Antibody Fv variants against ribosomal silencing factor RsfS

A tryptophan on a β-strand, with a loop and a tyrosine-bearing helix nearby, is the landmark of this site on ribosomal silencing factor RsfS from Pseudomonadota. Variants of an antibody Fv against it were each compared with the parent, meaning the best design up to that point. All structures and changes in binding were predicted by computation, and none was checked by measurement.

Target sequence: MNTDQITAAVVEAIEDIKGQDIVVLDVSAQSSLFERMVIASADSTRQTKAIAHNVQEKLKEAGIPDQGIEGLASGEWVLLDLGSVIVHVMQPAVRQYYNLEALWSAAADQRSRRQSEA

Starting Fv: VH: QVQLVQSGAEVKKPGSSVKVSCKASGGSSSSYAISWVRQAPGQGLEYLGEVIEFINQTNYNKKFKGRVTITADKSTSTAYMELSSLRSEDTAVYYCARGKAPVSADDDEGEYWGQGTMVTVSS VL: DVVMTQSPLSLPVTLGQPASISCRSSQSLVSSSGTNYLNWFQQRPGQSPRRLIYKASNRESGVPDRFSGSGSGTDFTLKISRVEAEDVGVYYCMQTFYAPRTFGQGTKLEIK

Predicted structure:
Amino acid sequence: MNTDQITAAVVEAIEDIKGQDIVVLDVSAQSSLFERMVIASADSTRQTKAIAHNVQEKLKEAGIPDQGIEGLASGEWVLLDLGSVIVHVMQPAVRQYYNLEALWSAAADQRSRRQSEA
Amino acid sequence: QVQLVQSGAEVKKPGSSVKVSCKASGGSSSSYAISWVRQAPGQGLEYLGEVIEFINQTNYNKKFKGRVTITADKSTSTAYMELSSLRSEDTAVYYCARGKAPVSADDDEGEYWGQGTMVTVSS
Amino acid sequence: DVVMTQSPLSLPVTLGQPASISCRSSQSLVSSSGTNYLNWFQQRPGQSPRRLIYKASNRESGVPDRFSGSGSGTDFTLKISRVEAEDVGVYYCMQTFYAPRTFGQGTKLEIK
Repeated sequence: MNTDQITAAVVEAIEDIKGQDIVVLDVSAQSSLFERMVIASADSTRQTKAIAHNVQEKLKEAGIPDQGIEGLASGEWVLLDLGSVIVHVMQPAVRQYYNLEALWSAAADQRSRRQSEA
Repeated sequence: QVQLVQSGAEVKKPGSSVKVSCKASGGSSSSYAISWVRQAPGQGLEYLGEVIEFINQTNYNKKFKGRVTITADKSTSTAYMELSSLRSEDTAVYYCARGKAPVSADDDEGEYWGQGTMVTVSS
Repeated sequence: DVVMTQSPLSLPVTLGQPASISCRSSQSLVSSSGTNYLNWFQQRPGQSPRRLIYKASNRESGVPDRFSGSGSGTDFTLKISRVEAEDVGVYYCMQTFYAPRTFGQGTKLEIK
């Protein structure tokens, strides 16, 4: 699977568990470590964990095992490393505090955005 | 058991820079965040900023914008805080603290503090 | 920035008596899930700060049960049921809901 296919599968797996406010950022111009960042929210720590587990399982079934997962103990911010795609499932308060979207979106490459829209 | 060890005291001239290190030893290296806090003599605590190690994301107190740089080197379990354009009012003890980001409630690892680094800015 | 206001700033207490420290936030620190992003720290003379209470009411491991935290939204309280000599120091509240994190001014606890 390429990065676009992985991203689509991640978004679908988040939606399966009613993840909210899903944002996909192209960060390939700013990072040599990964190409996409997917950010989503959940209303409870239980739901955050359930979303993260579903993403992990669905991508494993598709042949993309995760390289690591962080934050499962609290469920306030779960980070899932899928190689070219990094997934953040965050409580709304935590998401507002760290504001990853504004930081990474402001520096995003215009070329990458056009490619993502195609 | 996690222990944070900071670099030694420094005496600096106004206009120069200081770089304080904070090395984690023992225990887990799964920390998400390293925070920096300072305390001027006889004063309260003041938050400088933090770095989220996995994604190398920083959040700074706007009071120090442009003068503070916080970095982390996960391969050596060491974080750094550099303060530039030093002034006499920057004389303080500088502490690092480790916890799980974003605001970890993982009781097994807790929150750990370094011993502090005295930075004196004097002509 | 969120302003954290502590009261009192100086708290002389007779050994064995209770102590109470107030912390007020300029903005609400409670999330939609009911979590309060407010921590309490103790700094003994000559030592690094140590976290006592996280998320308003959860005691850190190794902190004596005479320490308790309460409150929600904008008003928070740290209580010590029976002050001991080792409790001398400065106590800080800190909010972690809004960037940047901000501390209260500190409350100096002294034995009369």

Binder residues are marked VH or VL, and all others belong to RsfS. Numbering runs sequentially along each chain and follows no antibody scheme.

The first substitution was VL Ser33Trp in CDR-L1. The starting Fv could not be placed reliably on the target, so the serine had no assignable partners. With the tryptophan, the modelled complex appeared less stable than the parent. This variant had no dependable pose either, which left the comparison uncertain and without a structural explanation. The serine was kept.

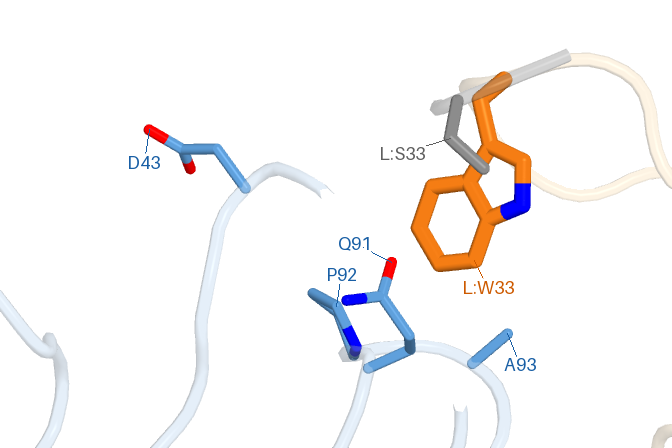
VL Ser33Trp, with the old side chain in gray, the new one in orange, and target Asp43, Gln91, Pro92 and Ala93 in blue. Each close-up shows one of several predicted models, with close polar atoms joined by dashes; a bond that most other predictions lack is treated as absent in the text.

VH Ala105Asp replaced a CDR-H3 alanine whose contacts were likewise unknown. Set against the parent, the variant was predicted to bind far more tightly. It took a well-defined pose, in which the aspartate hydrogen-bonded to the backbone of target Gly71, Leu72 and Ala73, while its own backbone bonded to target Glu70. A carboxylate is well suited to gathering the amide groups of a loop, and this probably outweighed the nearby negative charge of Glu70. The variant became the parent.

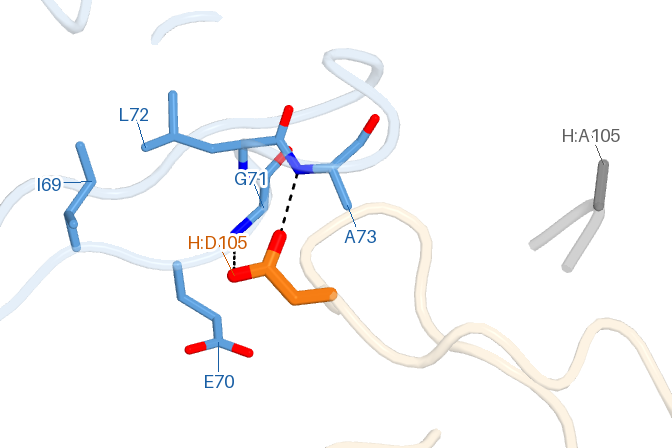
VH Ala105Asp beside target Ile69, Glu70, Gly71, Leu72 and Ala73.

The next variant combined VH Phe54Ala, VH Val103Ile and VL Phe97His. In the parent, VH Phe54 rested against target Glu70, VH Val103 touched Trp77 and made a main-chain hydrogen bond with Gly71, and VL Phe97 contacted Ala93 and Gln96. Together the substitutions left the predicted affinity about the same. VH Ala54 made no lasting contact and VL His97 kept only Ala93, but VH Ile103 added Glu70 and Leu79. Losses and gains may have cancelled, and the parent stayed.

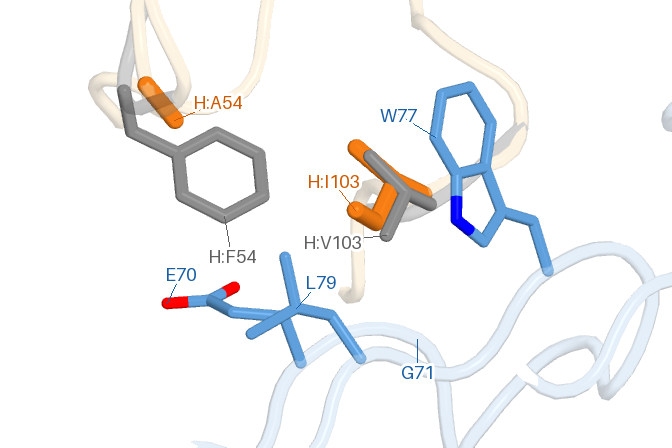
VH Val103Ile and VH Phe54Ala with target Glu70, Gly71, Trp77 and Leu79.

VH Ile55Val shortened a CDR-H2 side chain that lay against target Trp77. The model estimated essentially no change in binding. The valine only grazed target Leu79, suggesting that the isoleucine's contact was worth little in this setting. The substitution was not carried forward.

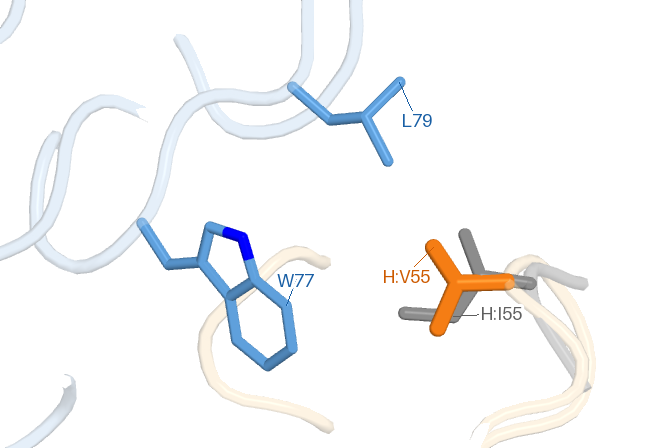
VH Ile55Val with target Trp77 and Leu79.

VH Pro102Phe altered a CDR-H3 proline nestled among target Trp77, Val94 and Tyr98. The Fv bearing it was predicted to engage RsfS far less tightly than the parent, and it could no longer be positioned with confidence. The phenyl ring was probably too large for this recess, and the loop may also have needed the proline's rigidity. The proline was retained.

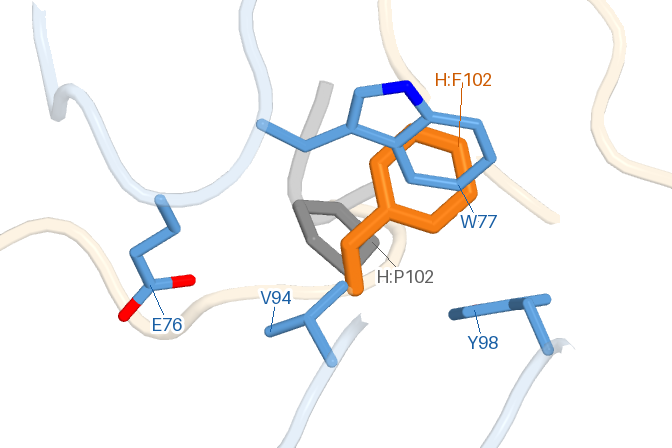
VH Pro102Phe overlaid on the parent's pose, with target Glu76, Trp77, Val94 and Tyr98.

VH Val103Ile was then combined with VL Ser33Asp and VL Arg101Gln. The valine had contacted target Gly71 and Trp77, the serine had just reached Asp43, and the arginine had leaned on Tyr97 and hydrogen-bonded to it. The computed complex appeared about as stable as the parent. VL Gln101 preserved both interactions with Tyr97, so a positive charge seemed unnecessary there, and VL Asp33 stayed peripheral, near Gln91. VH Ile103 spread onto Glu70 and Leu79 but lost the Gly71 bond, and VH Glu50 lost its bond to Tyr97. None of the substitutions was kept.

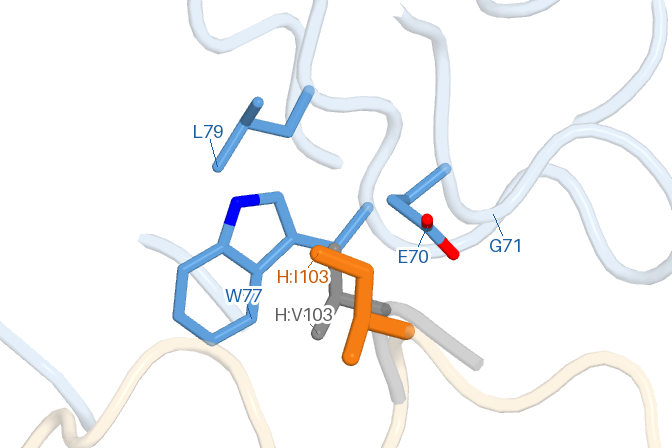
VH Val103Ile with target Glu70, Gly71, Trp77 and Leu79.

VH Gln57Tyr changed a CDR-H2 glutamine that touched target Leu100. Compared with the parent, this variant was expected to bind much more tightly. The tyrosine lay against both Tyr98 and Leu100 of the target, although VH Ile52 slipped off Trp77. A broad aromatic ring likely covered this hydrophobic helical surface better than a flexible amide could. This variant became the parent.

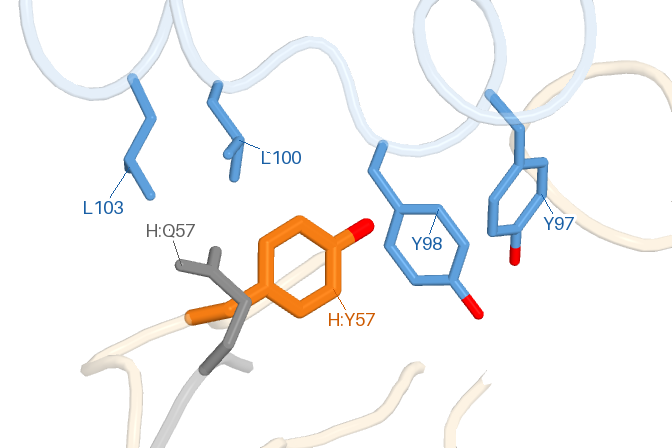
VH Gln57Tyr with target Tyr97, Tyr98, Leu100 and Leu103.

VH Ile55Val was tried again in the new parent, where the isoleucine still touched target Trp77. The computed affinity was roughly conserved. This time the valine met both Trp77 and Leu79, while VH Tyr57 lost contact with Leu100. Either branched side chain seemed to fit, and the parent was unchanged.

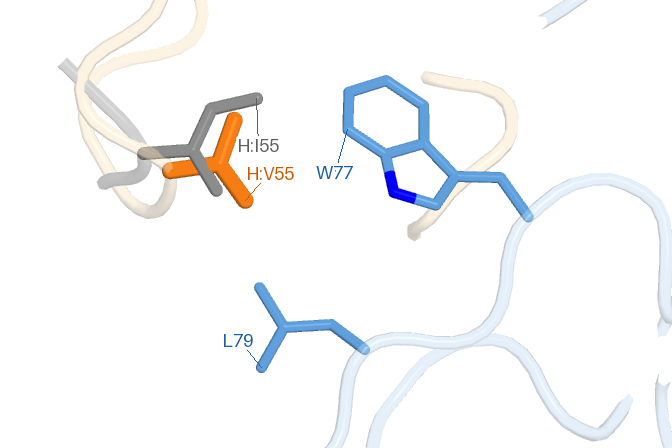
VH Ile55Val beside target Trp77 and Leu79.

Another variant carried VH Tyr57Gln, VL Phe97Leu and VL Ala99Pro. The tyrosine had covered target Tyr98 and Leu100, while the CDR-L3 phenylalanine and alanine had touched Ala93 and Tyr97, respectively. The model estimated that binding was greatly diminished. Both new VL residues kept those partners, but VH Gln57 reached only Leu100, and the hydrogen bond from VH Glu50 moved from target Tyr97 to Tyr98. Given the earlier single substitution at VH position 57, losing the tyrosine was the likeliest cause, though the VL changes may have contributed. The variant was set aside.

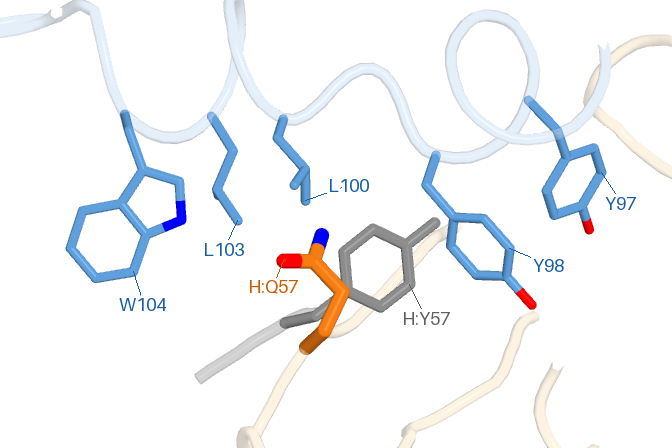
VH Tyr57Gln with target Tyr97, Tyr98, Leu100, Leu103 and Trp104.

VH Ser104Lys, VH Asp105His and VL Lys55His came together. The serine had brushed target Glu70 and Gly71, the aspartate had held the backbone from Gly71 to Ala73, and the CDR-L2 lysine had formed a salt bridge with Glu76. This Fv was modelled as engaging the target far less tightly than the parent. The pose shifted, VH His105 lay against Ser74 without the loop hydrogen bonds, and both the salt bridge and the bond from VH Val103 to Gly71 disappeared. Losing these polar anchors plausibly explained the drop, but no single substitution could be blamed. The parent stood.

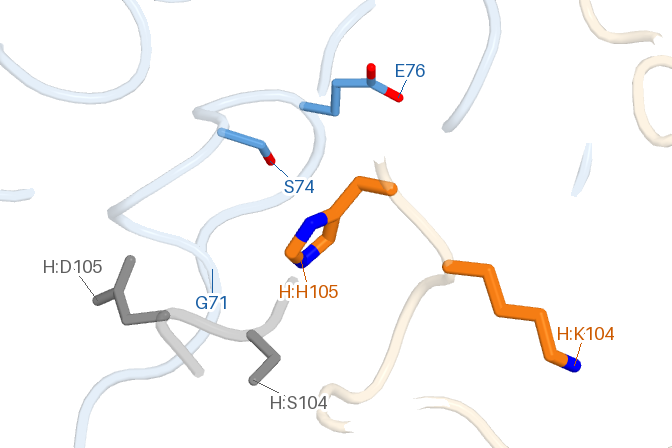
VH Asp105His and VH Ser104Lys with target Gly71, Ser74 and Glu76.

VH Ser31Gly removed a CDR-H1 side chain that only skimmed target Glu70. Carrying it, the predicted complex looked about as stable as the parent. The glycine had no persistent partner, consistent with a rim position that contributed little, and it was not adopted.

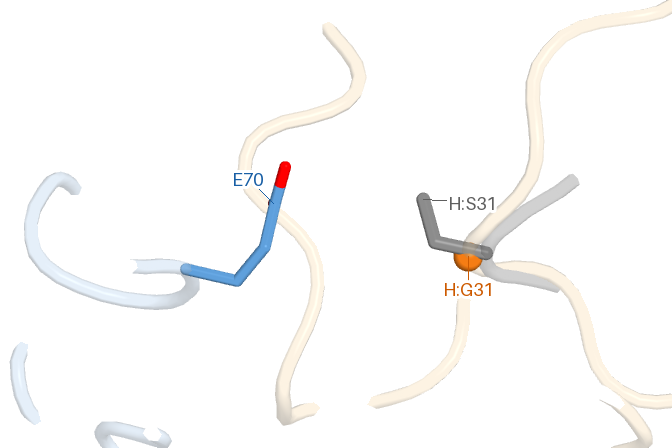
VH Ser31Gly with target Glu70.

VH Ile52Phe enlarged a CDR-H2 residue that sat against target Tyr98. Relative to the parent, the variant was predicted to bind more weakly. The phenylalanine lost Tyr98 and made only glancing contact with Trp77, and added packing elsewhere, including VH Pro102 on Val94, did not compensate. The flat ring probably fitted this space less well than the branched isoleucine, which was kept.

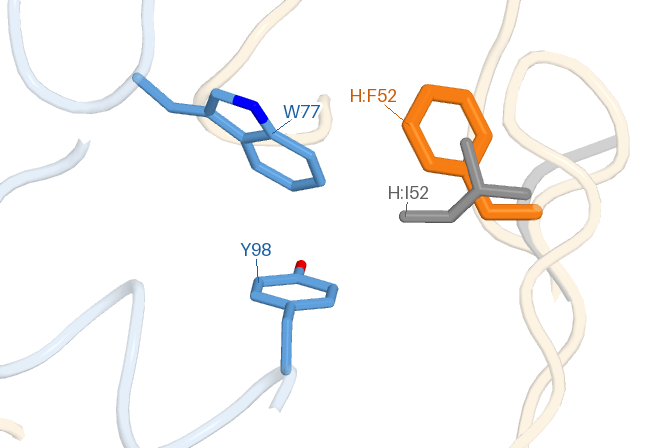
VH Ile52Phe with target Trp77 and Tyr98.

VH Glu50Pro was tested with VL Thr96Ser and VL Tyr98Phe. The glutamate had hydrogen-bonded to target Tyr97, the threonine had lightly touched the same residue, and the VL tyrosine had rested on target Gln96. Introduced together, they gave a severely compromised predicted affinity. VH Pro50 made no stable contact, VL Phe98 only skimmed Gln96 and Tyr97, and VL Ser96 remained marginal, although VH Tyr57 gained contacts. The lost hydrogen bond, backbone strain from the proline and looser CDR-L3 packing could each have played a part. The variant was dropped.

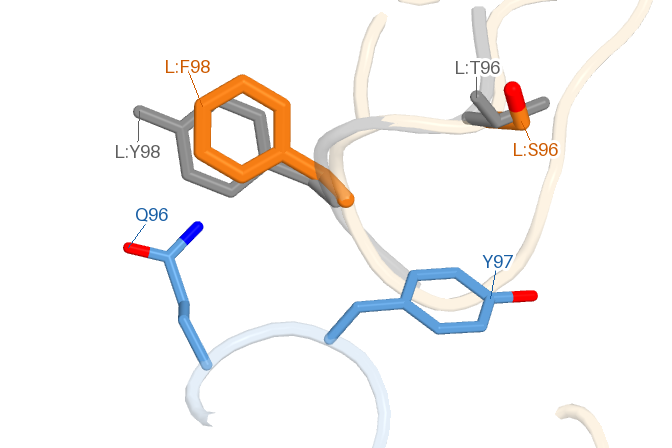
VL Tyr98Phe and VL Thr96Ser with target Gln96 and Tyr97.

VH Ala33Glu, VH Phe54Leu and VH Ile55Val were made together. In this parent neither the CDR-H1 alanine nor the phenylalanine had a consistent partner, and the isoleucine touched target Trp77. The model estimated that the combination boosted binding. VH Glu33 hydrogen-bonded to target Tyr98, VH Leu54 met Glu70 and Leu79, and VH Val55 settled against Trp77, Leu79 and His88. VH Ile52 also regained Trp77. Because the valine alone had been neutral, the gain probably involved the new hydrogen bond, a closer joint fit of CDR-H2 on the target's strands, or both. This variant became the parent.

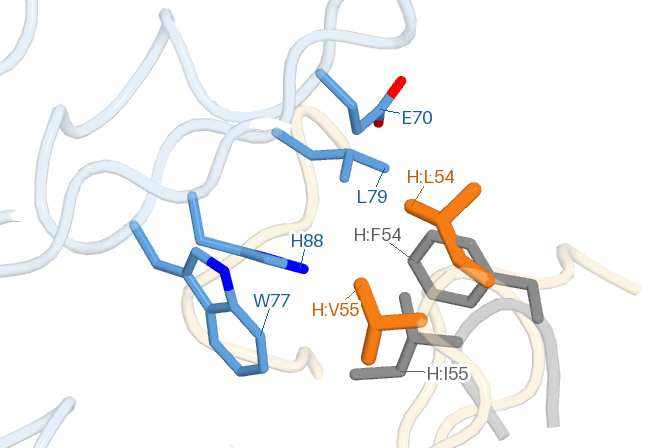
VH Ile55Val and VH Phe54Leu with target Glu70, Trp77, Leu79 and His88.

VH Glu33Ser, VH Val55Ile and VL Phe97Leu were then combined. The glutamate had bonded to target Tyr98, the valine had contacted Trp77, Leu79 and His88, and the phenylalanine had lain loosely by Ala93, Gln96 and Tyr97. The resulting Fv was expected to engage RsfS less tightly than the parent. VH Ser33 did not reach the target, VH Ile55 kept only Trp77, and VL Leu97 rested on Ala93, while VH Asn56 lost Trp104. The missing hydrogen bond and reduced CDR-H2 packing were plausible causes that could not be separated. The parent was retained.

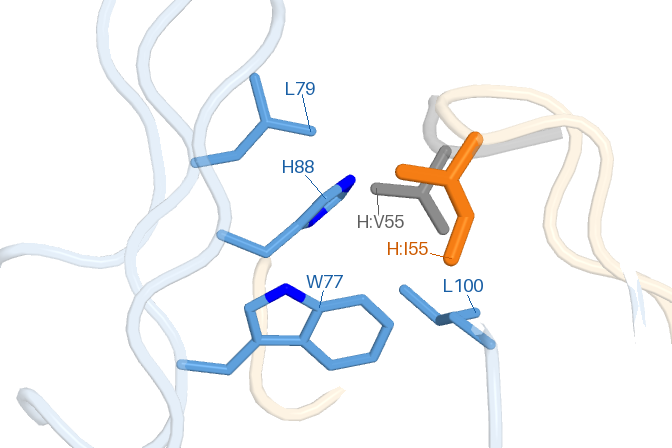
VH Val55Ile with target Trp77, Leu79, His88 and Leu100.

The best design overall carried Ala33Glu, Phe54Leu, Ile55Val, Gln57Tyr and Ala105Asp, all in VH. It had a confidently modelled interface and was predicted to bind far better than the starting Fv.

Final Fv: VH: QVQLVQSGAEVKKPGSSVKVSCKASGGSSSSYEISWVRQAPGQGLEYLGEVIELVNYTNYNKKFKGRVTITADKSTSTAYMELSSLRSEDTAVYYCARGKAPVSDDDDEGEYWGQGTMVTVSS VL: DVVMTQSPLSLPVTLGQPASISCRSSQSLVSSSGTNYLNWFQQRPGQSPRRLIYKASNRESGVPDRFSGSGSGTDFTLKISRVEAEDVGVYYCMQTFYAPRTFGQGTKLEIK

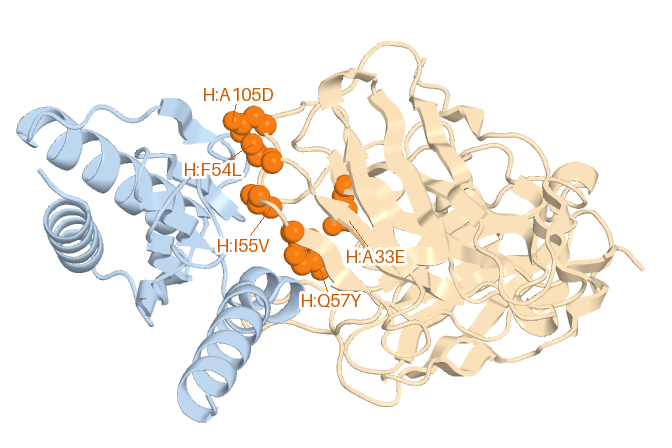
The whole final complex, with RsfS in pale blue, the Fv in pale orange, and side chains that differ from the start as orange spheres.

The predictions most clearly favored an aspartate at VH 105 to hold the target backbone from Gly71 to Ala73, a compact proline at VH 102 among target Trp77, Val94 and Tyr98, and a tyrosine at VH 57 over target Tyr98 and Leu100. Around target Trp77 and Leu79 they favored moderate aliphatic side chains: isoleucine at VH 52 and, on evidence from combined substitutions, leucine at VH 54 and valine at VH 55. Combined variants also supported VH Glu33 and VH Glu50 as hydrogen-bond partners for the target's helical tyrosines, VL Lys55 opposite Glu76, and VL Tyr98 against Gln96. VH 31, VH 103 and VL 101 appeared to tolerate the changes tried. The predictions argued against bulky rings at VH 52 or VH 102, a return to glutamine at VH 57, and sets of substitutions that stripped away the polar anchors.